Designing a helical binder for an MCpol domain

How does a binder cover a surface that is both greasy and charged? Our target, an MCpol domain-containing protein from Bacteroidota, offers two hydrophobic patches with a cluster of aspartates and glycines between them. Burying the patches is attractive, but covering carboxylates strips away their water, a cost that polar partners must repay.

The target sequence is: MKYQFAFFDGDNVGNTLEILLLDNNVRQAQNLSENINRAIIEIKEKLQNKGDIIIAGGDDILVRLKNDDDLVKILEDIRQIFANTTGLTISCGVGKDIQTAIYQLSIAKLYGKNQIKFSK

Our starting binder, a 68-residue minibinder with two helices, is: SKYSIIINFLRAKIETTRAILEIVKSQSDNNDDDDVIAFLEKRIAELEASLESFERLKKIFEEELRRQ

The predicted pose of the binder on its target:
Amino acid sequence: MKYQFAFFDGDNVGNTLEILLLDNNVRQAQNLSENINRAIIEIKEKLQNKGDIIIAGGDDILVRLKNDDDLVKILEDIRQIFANTTGLTISCGVGKDIQTAIYQLSIAKLYGKNQIKFSK
Amino acid sequence: SKYSIIINFLRAKIETTRAILEIVKSQSDNNDDDDVIAFLEKRIAELEASLESFERLKKIFEEELRRQ
């Protein structure tokens, strides 16, 4: 059985919370925080029976998934859940090991965020 | 306080980032992963600096409430 590691990381989440709090938009900051928590819970539920969640917290998820025909669809569905729930985007890096997934995440961030980068 | 929102987020993100860093370090048999380690360490340092700033603001805010 072949696997891929996927590392998801929310885009501009910390910066958005900081701006809202500095502008004294406390209700909006609270709503965003709650919506991020809901998004992560929903994403974890989607990932059940699809693989092994290694780390989940804040706006980060590291997961090992089966490398099958559904892989890309699952990853895109996660991006959509996060965007629909929070109004912010999430980026993802994918690779055969954790180090490669992290590297590809950094590439996704450099290429403009809101995308999935795969290694060969 | 309003600062707890960002403080809790930053703590959680630091915690997950450190856990990932430790996994990468434990799996690294050589120095091929130095760029990934440096990326994670820089990210942790930036998050810790932000956390320190907001913890200071929270402390100031709580002291002002006590004075009233």

Every structure here is predicted, and every change in binding is a computational model's judgment, not a measurement. Mutations are always in the binder, and each design is built from and compared with the best so far, the incumbent.

1. We begin with I to Y at position 23, in the first helix, and the design scores far below the incumbent. Isoleucine packs against target I55, whereas tyrosine meets target I54 and I98 instead. The larger ring seems a poor substitute for that compact fit.

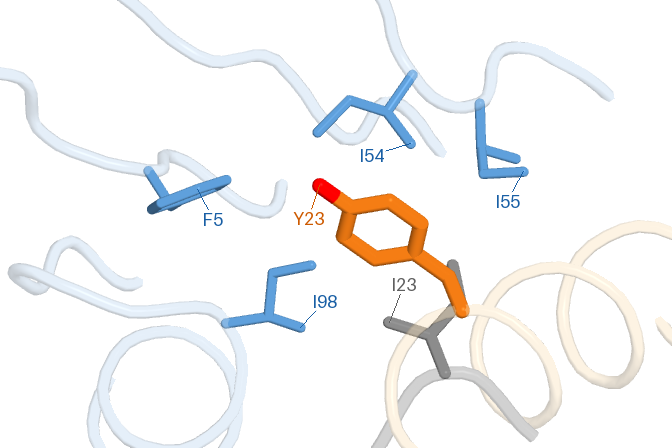
I to Y at position 23 near target I54, I55 and I98, with the old side chain gray, the new one orange and target residues blue. Dashes in these pictures mark polar contacts in a single prediction; the description keeps to bonds found in a majority of the models.

2. Next come I to V at position 6 and I to F at position 23, together predicted to bind far worse. In the incumbent, these first-helix isoleucines touch target L17, E18 and L21, and target I55, respectively. The mutant cannot be placed reliably, so we cannot say which contacts fail or which mutation is responsible.

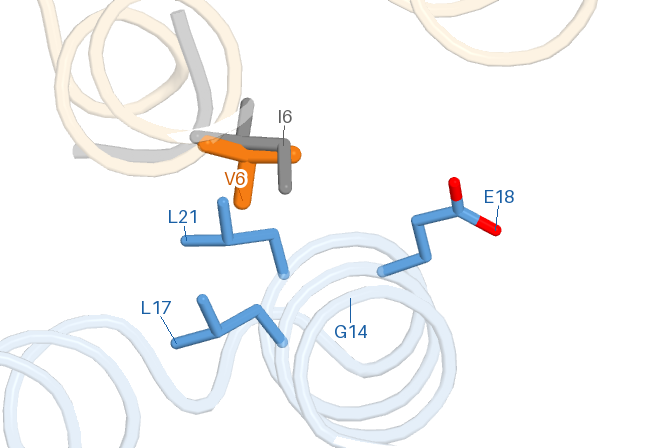
I to V at position 6, beside target G14, L17, E18 and L21.

3. Q to P at position 27, with D to E at position 33, scores below the incumbent. The loop residue at 33 keeps its packing and hydrogen bond with target Q99, while position 27 loses only a glancing touch on target I98 and Q99. Proline may disturb the first helix, but the pair leaves that unresolved.

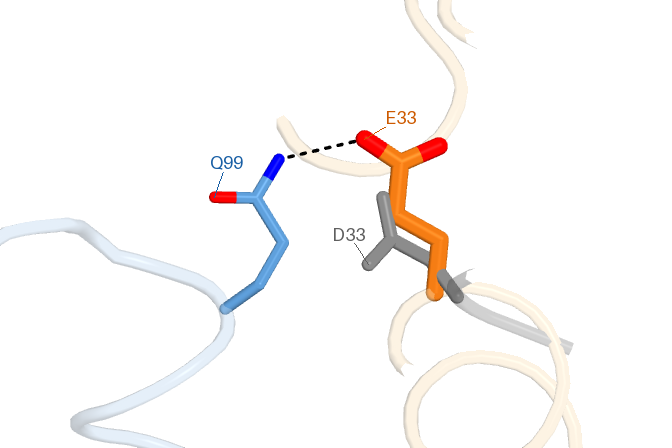
D to E at position 33, beside target Q99.

4. With A to F at position 19, we expect a weaker binder. Both side chains reach target I55 from the first helix, but binder T16 loses its packing on target G57, and binder D33 its hydrogen bond to target Q99. Perhaps the ring's bulk nudges the binder out of place.

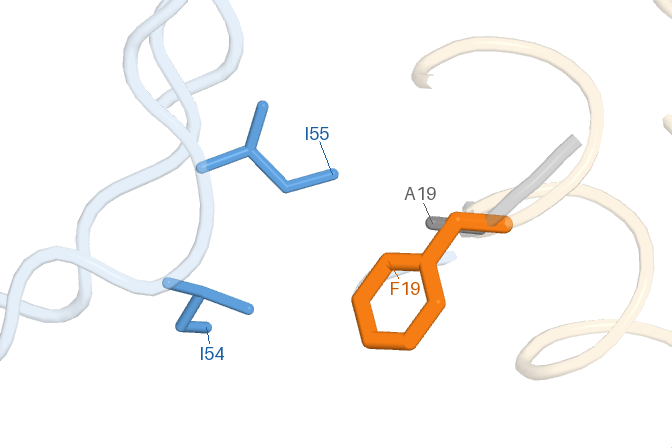
A to F at position 19, next to target I54 and I55.

5. K to R at position 13 is predicted to bind more weakly. From the first helix, lysine forms salt bridges with target D9, D59 and D60; arginine misses D60. The charge is unchanged, so the compact ammonium group probably fits this cluster better than a broad, flat guanidinium.

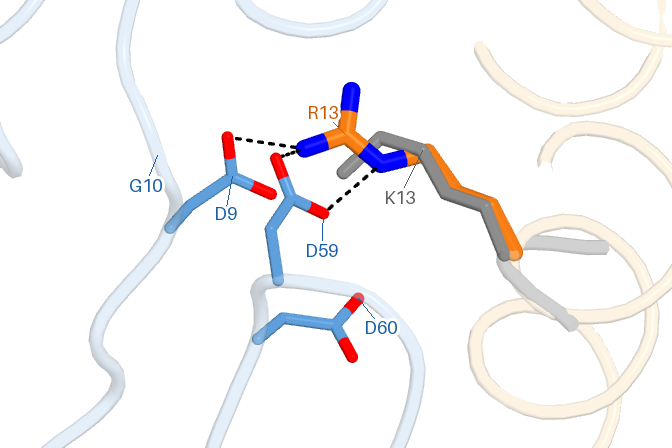
K to R at position 13, among target D9, G10, D59 and D60.

6. F to P at position 39, in the second helix, scores above the incumbent and replaces it. The ring's packing on target I102 and S106 disappears, as do binder R43's salt bridge to target D9 and binder D33's packing on target Q99. Meanwhile binder K13 gains packing against target D59 and D60. The binder may settle better onto the aspartates, though the contacts do not clearly explain the gain.

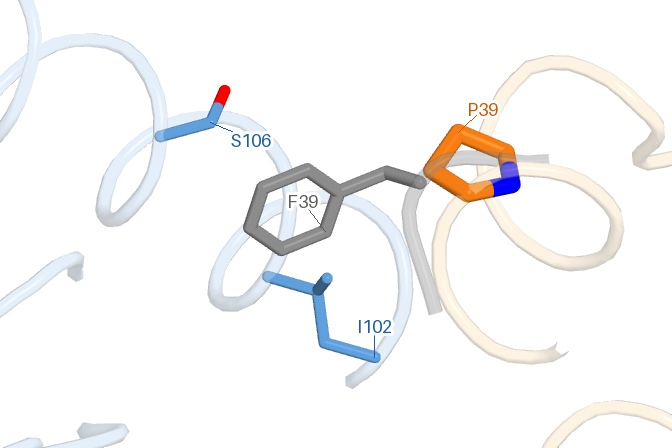
F to P at position 39, near target I102 and S106.

7. Keeping that proline, we try I to S at position 6 and A to V at position 19, which are predicted to bind worse. Valine still meets target I55, but serine only grazes target L17, E18 and L21, and binder K13 loses its packing on target D60. Lost hydrophobic cover is a plausible cause, although valine may contribute.

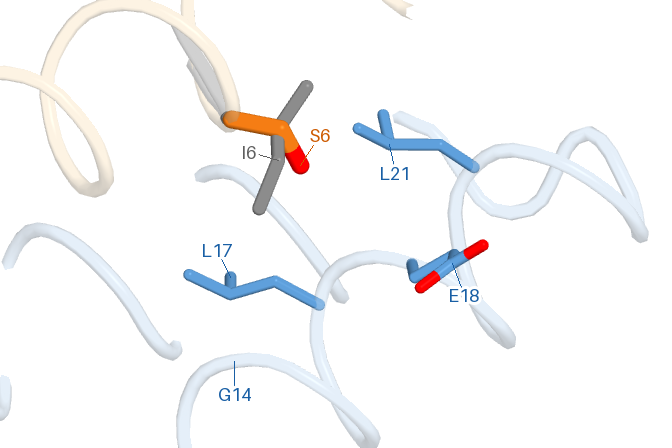
I to S at position 6, facing target G14, L17, E18 and L21.

8. F to V at position 9 and A to S at position 12, both in the first helix, score far below the incumbent. Phenylalanine spans target V13, G14, L17 and D59; valine reaches only L17. Serine turns a faint contact with target G58 into a backbone hydrogen bond, and binder R43 regains target D9, but binder K13 loses its packing on target D60. The new bonds apparently cannot offset the missing ring.

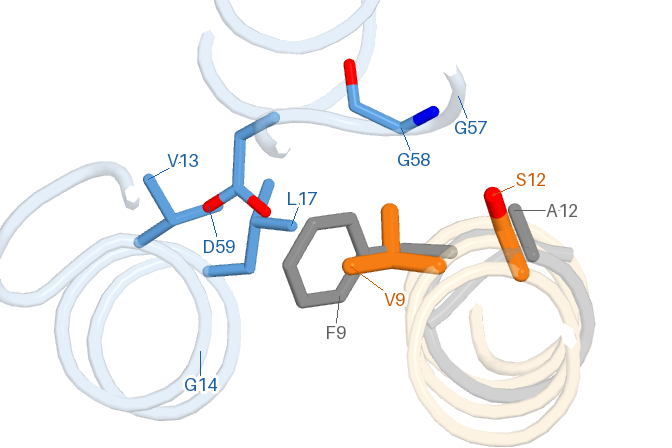
F to V at position 9 and A to S at position 12, with target V13, G14, L17, G58 and D59.

9. F to W at position 9, again with A to S at position 12, is predicted to bind more tightly and becomes the incumbent. Tryptophan keeps phenylalanine's contacts and adds a hydrogen bond to target D59, while serine again bonds to the target's G58 backbone. Binder T16 shifts its packing from target G57 to D60, and binder K13 keeps its salt bridges with less packing. Position 9 alone separates this design from the last, so tryptophan clearly beats valine, but the gain over the incumbent belongs to the pair.

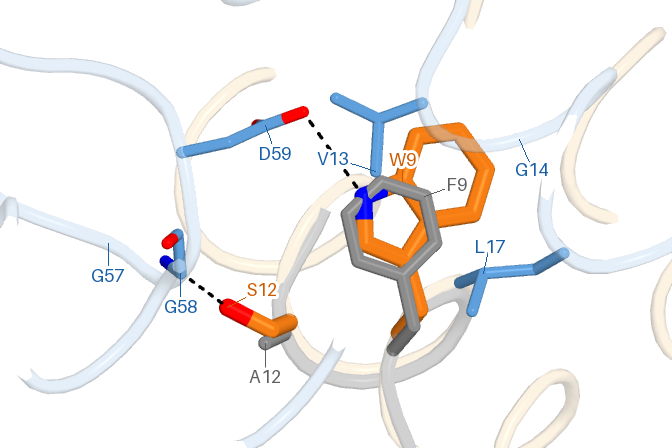
F to W at position 9 and A to S at position 12, with target V13, G14, L17, G58 and D59.

10. Now carrying W9, S12 and P39, the binder receives S to T at position 53 and scores about the same, so the incumbent stays. Neither side chain at this second-helix position makes a lasting contact with the target.

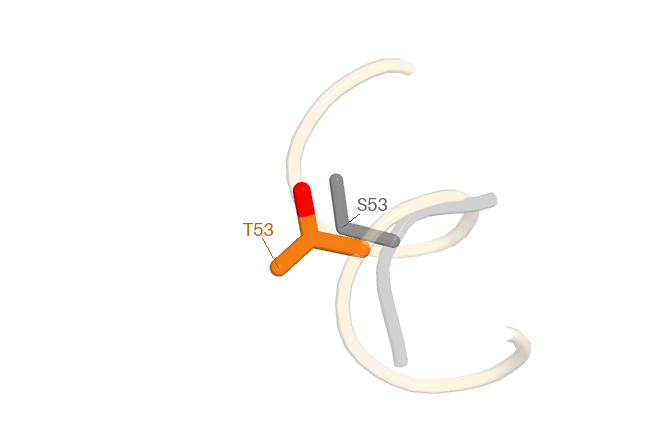
S to T at position 53, with no target residue close enough to draw.

11. I to L at position 20 and L to K at position 65 leave predicted binding essentially unchanged. Leucine, on the first helix, packs against target F7, I55 and I102 just as its isomer does. Position 65, on the second, stays clear of the interface.

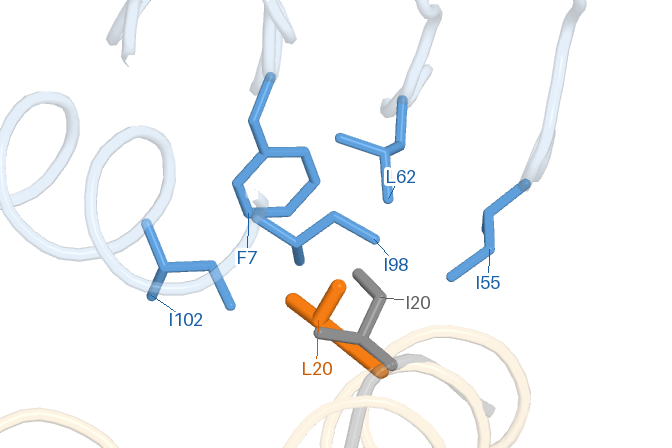
I to L at position 20, against target F7, I55 and I102.

12. L to H at position 40 is expected to make a far weaker binder. Leucine only brushes target I102, and histidine has no stable target contact, yet the binder docks differently. So slight a contact hardly explains the loss; this second-helix leucine may instead support the binder's own hydrophobic core.

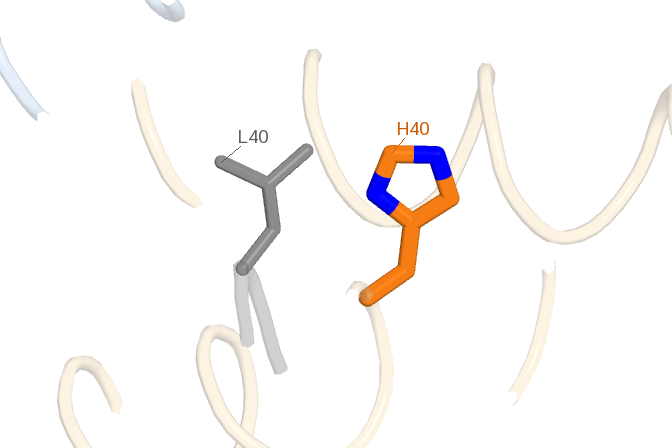
L to H at position 40, with the old binder laid onto the new pose and no target residue close enough to draw.

13. Pairing I to L at position 20 with Q to E at position 27 scores level with the incumbent. Leucine again covers target F7, I55 and I102, and glutamate, like glutamine, merely skims target I98 and Q99.

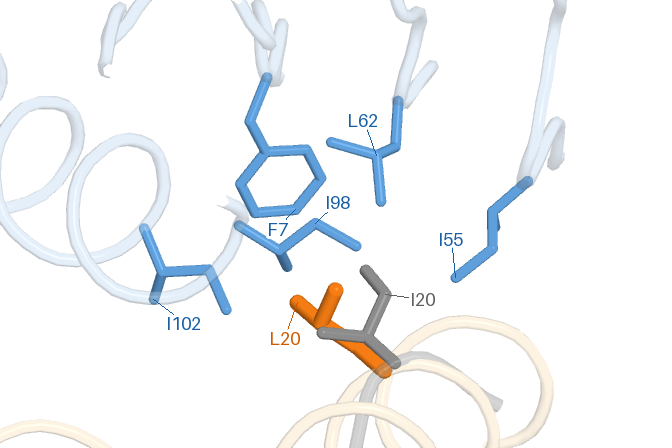
I to L at position 20, surrounded by target F7, I55, L62, I98 and I102.

14. For Q to E at position 27 and I to K at position 60, predicted binding barely moves. Position 27 stays marginal, and position 60, in the second helix, engages the target with neither side chain. Binder I6 picks up target E18, without evident benefit.

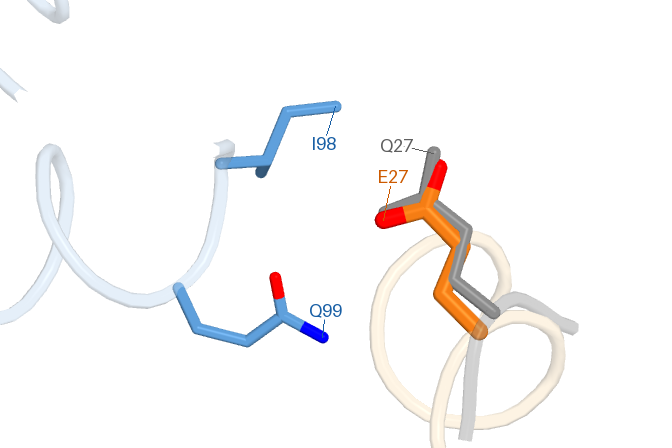
Q to E at position 27, near target I98 and Q99.

15. Q to E at position 27, combined with L to H at position 40, is predicted to bind far more weakly. Both original residues touch the target only lightly, and the mutant has no dependable docked structure. Histidine is the likely cause, since it produces a large drop by itself.

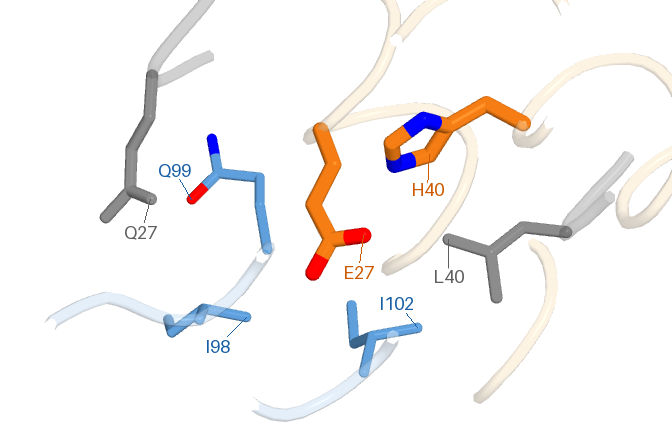
Q to E at position 27 and L to H at position 40, laid onto the earlier design's pose near target I98, Q99 and I102.

16. I to P at position 6 and T to A at position 16 score far below the incumbent. Proline abandons target L17 and L21 and may distort the first helix. Alanine touches target G57 but gives up threonine's packing on target I55 and D60 and its hydrogen bond to D60. Binder W9 also loses its bond to target D59. New contacts, binder W9 with target G58 and binder R43 with target D9, do not compensate, and we cannot divide the loss between the mutations.

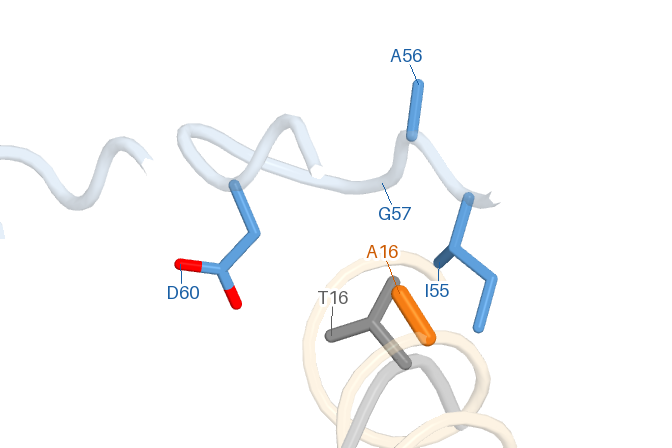
T to A at position 16, beside target I55, A56, G57 and D60.

17. Alone, Q to E at position 27 is predicted to bind about as well as the incumbent. It stays at the fringe of target I98 and Q99, where the added charge seems to matter little. Binder I6 again gains target E18.

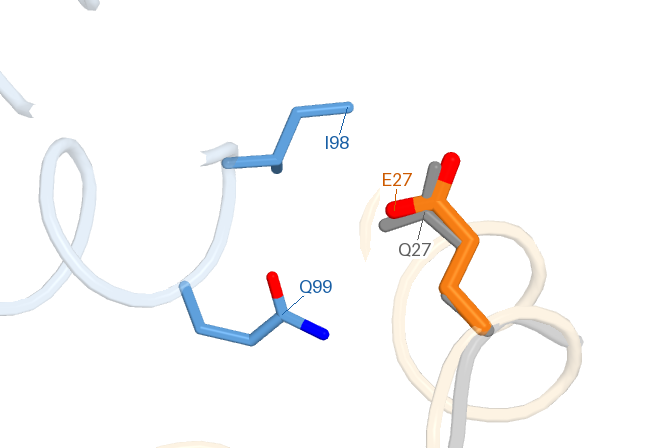
Q to E at position 27, alongside target I98 and Q99.

18. I to L at position 20, by itself, also scores on a par with the incumbent. The contacts with target F7, I55 and I102 persist, suggesting that this patch accepts either branching pattern.

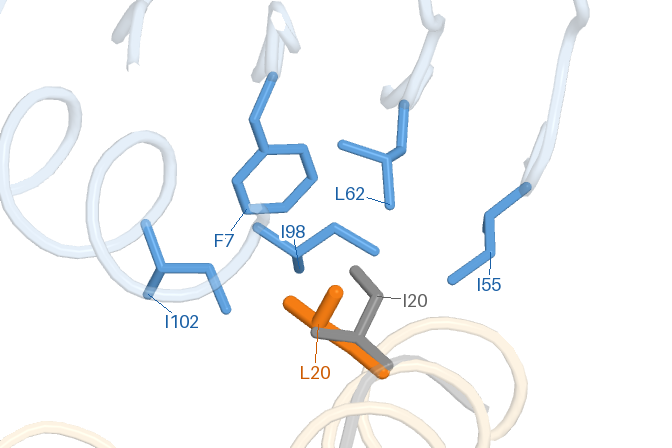
I to L at position 20, facing target F7, I55 and I102.

19. A to T at position 19, with I to L at position 20, makes no appreciable difference to predicted binding. Threonine retains alanine's contact with target I55, leucine keeps its usual partners, and binder I6 adds target E18. There appears to be room at 19 for a modest side chain.

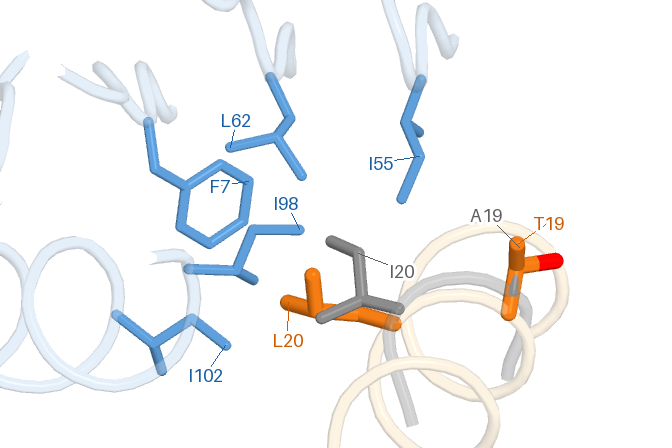
I to L at position 20 and A to T at position 19, near target F7, I55 and I102.

The best design overall is design 9, carrying W9, S12 and P39. Its modelled interface is confident, and it is predicted to bind far better than the starting binder.

Its sequence is: SKYSIIINWLRSKIETTRAILEIVKSQSDNNDDDDVIAPLEKRIAELEASLESFERLKKIFEEELRRQ

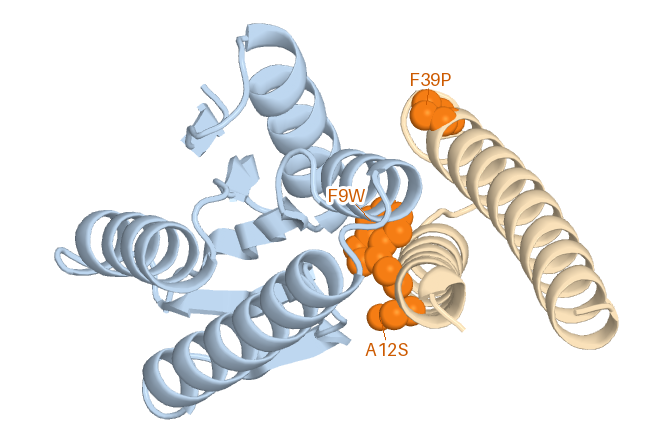
The final complex, with the target pale blue, the binder pale orange and the side chains that differ from the start as orange spheres.

So what does this target want? The predictions favor a first helix that answers each surface in kind. At position 9, they favor a large aromatic over target V13, G14 and L17, best as tryptophan bonding to target D59, paired with S12 at the target's G58 backbone. They favor lysine over arginine at 13 for the aspartate cluster, and keeping T16 to bond with target D60. On the hydrophobic patches, they favor isoleucine at 6 against target L17 and L21 and, around target I55, alanine or threonine at 19, isoleucine or leucine at 20, and isoleucine at 23.

In the second helix, they favor proline over phenylalanine at 39, and leucine at 40, while the substitutions tried at 53, 60 and 65 matter little. They argue against aromatic bulk at 19 or 23 and histidine at 40 and, on the evidence of paired mutations only, against shrinking 6, 9 or 16 or placing proline in the first helix.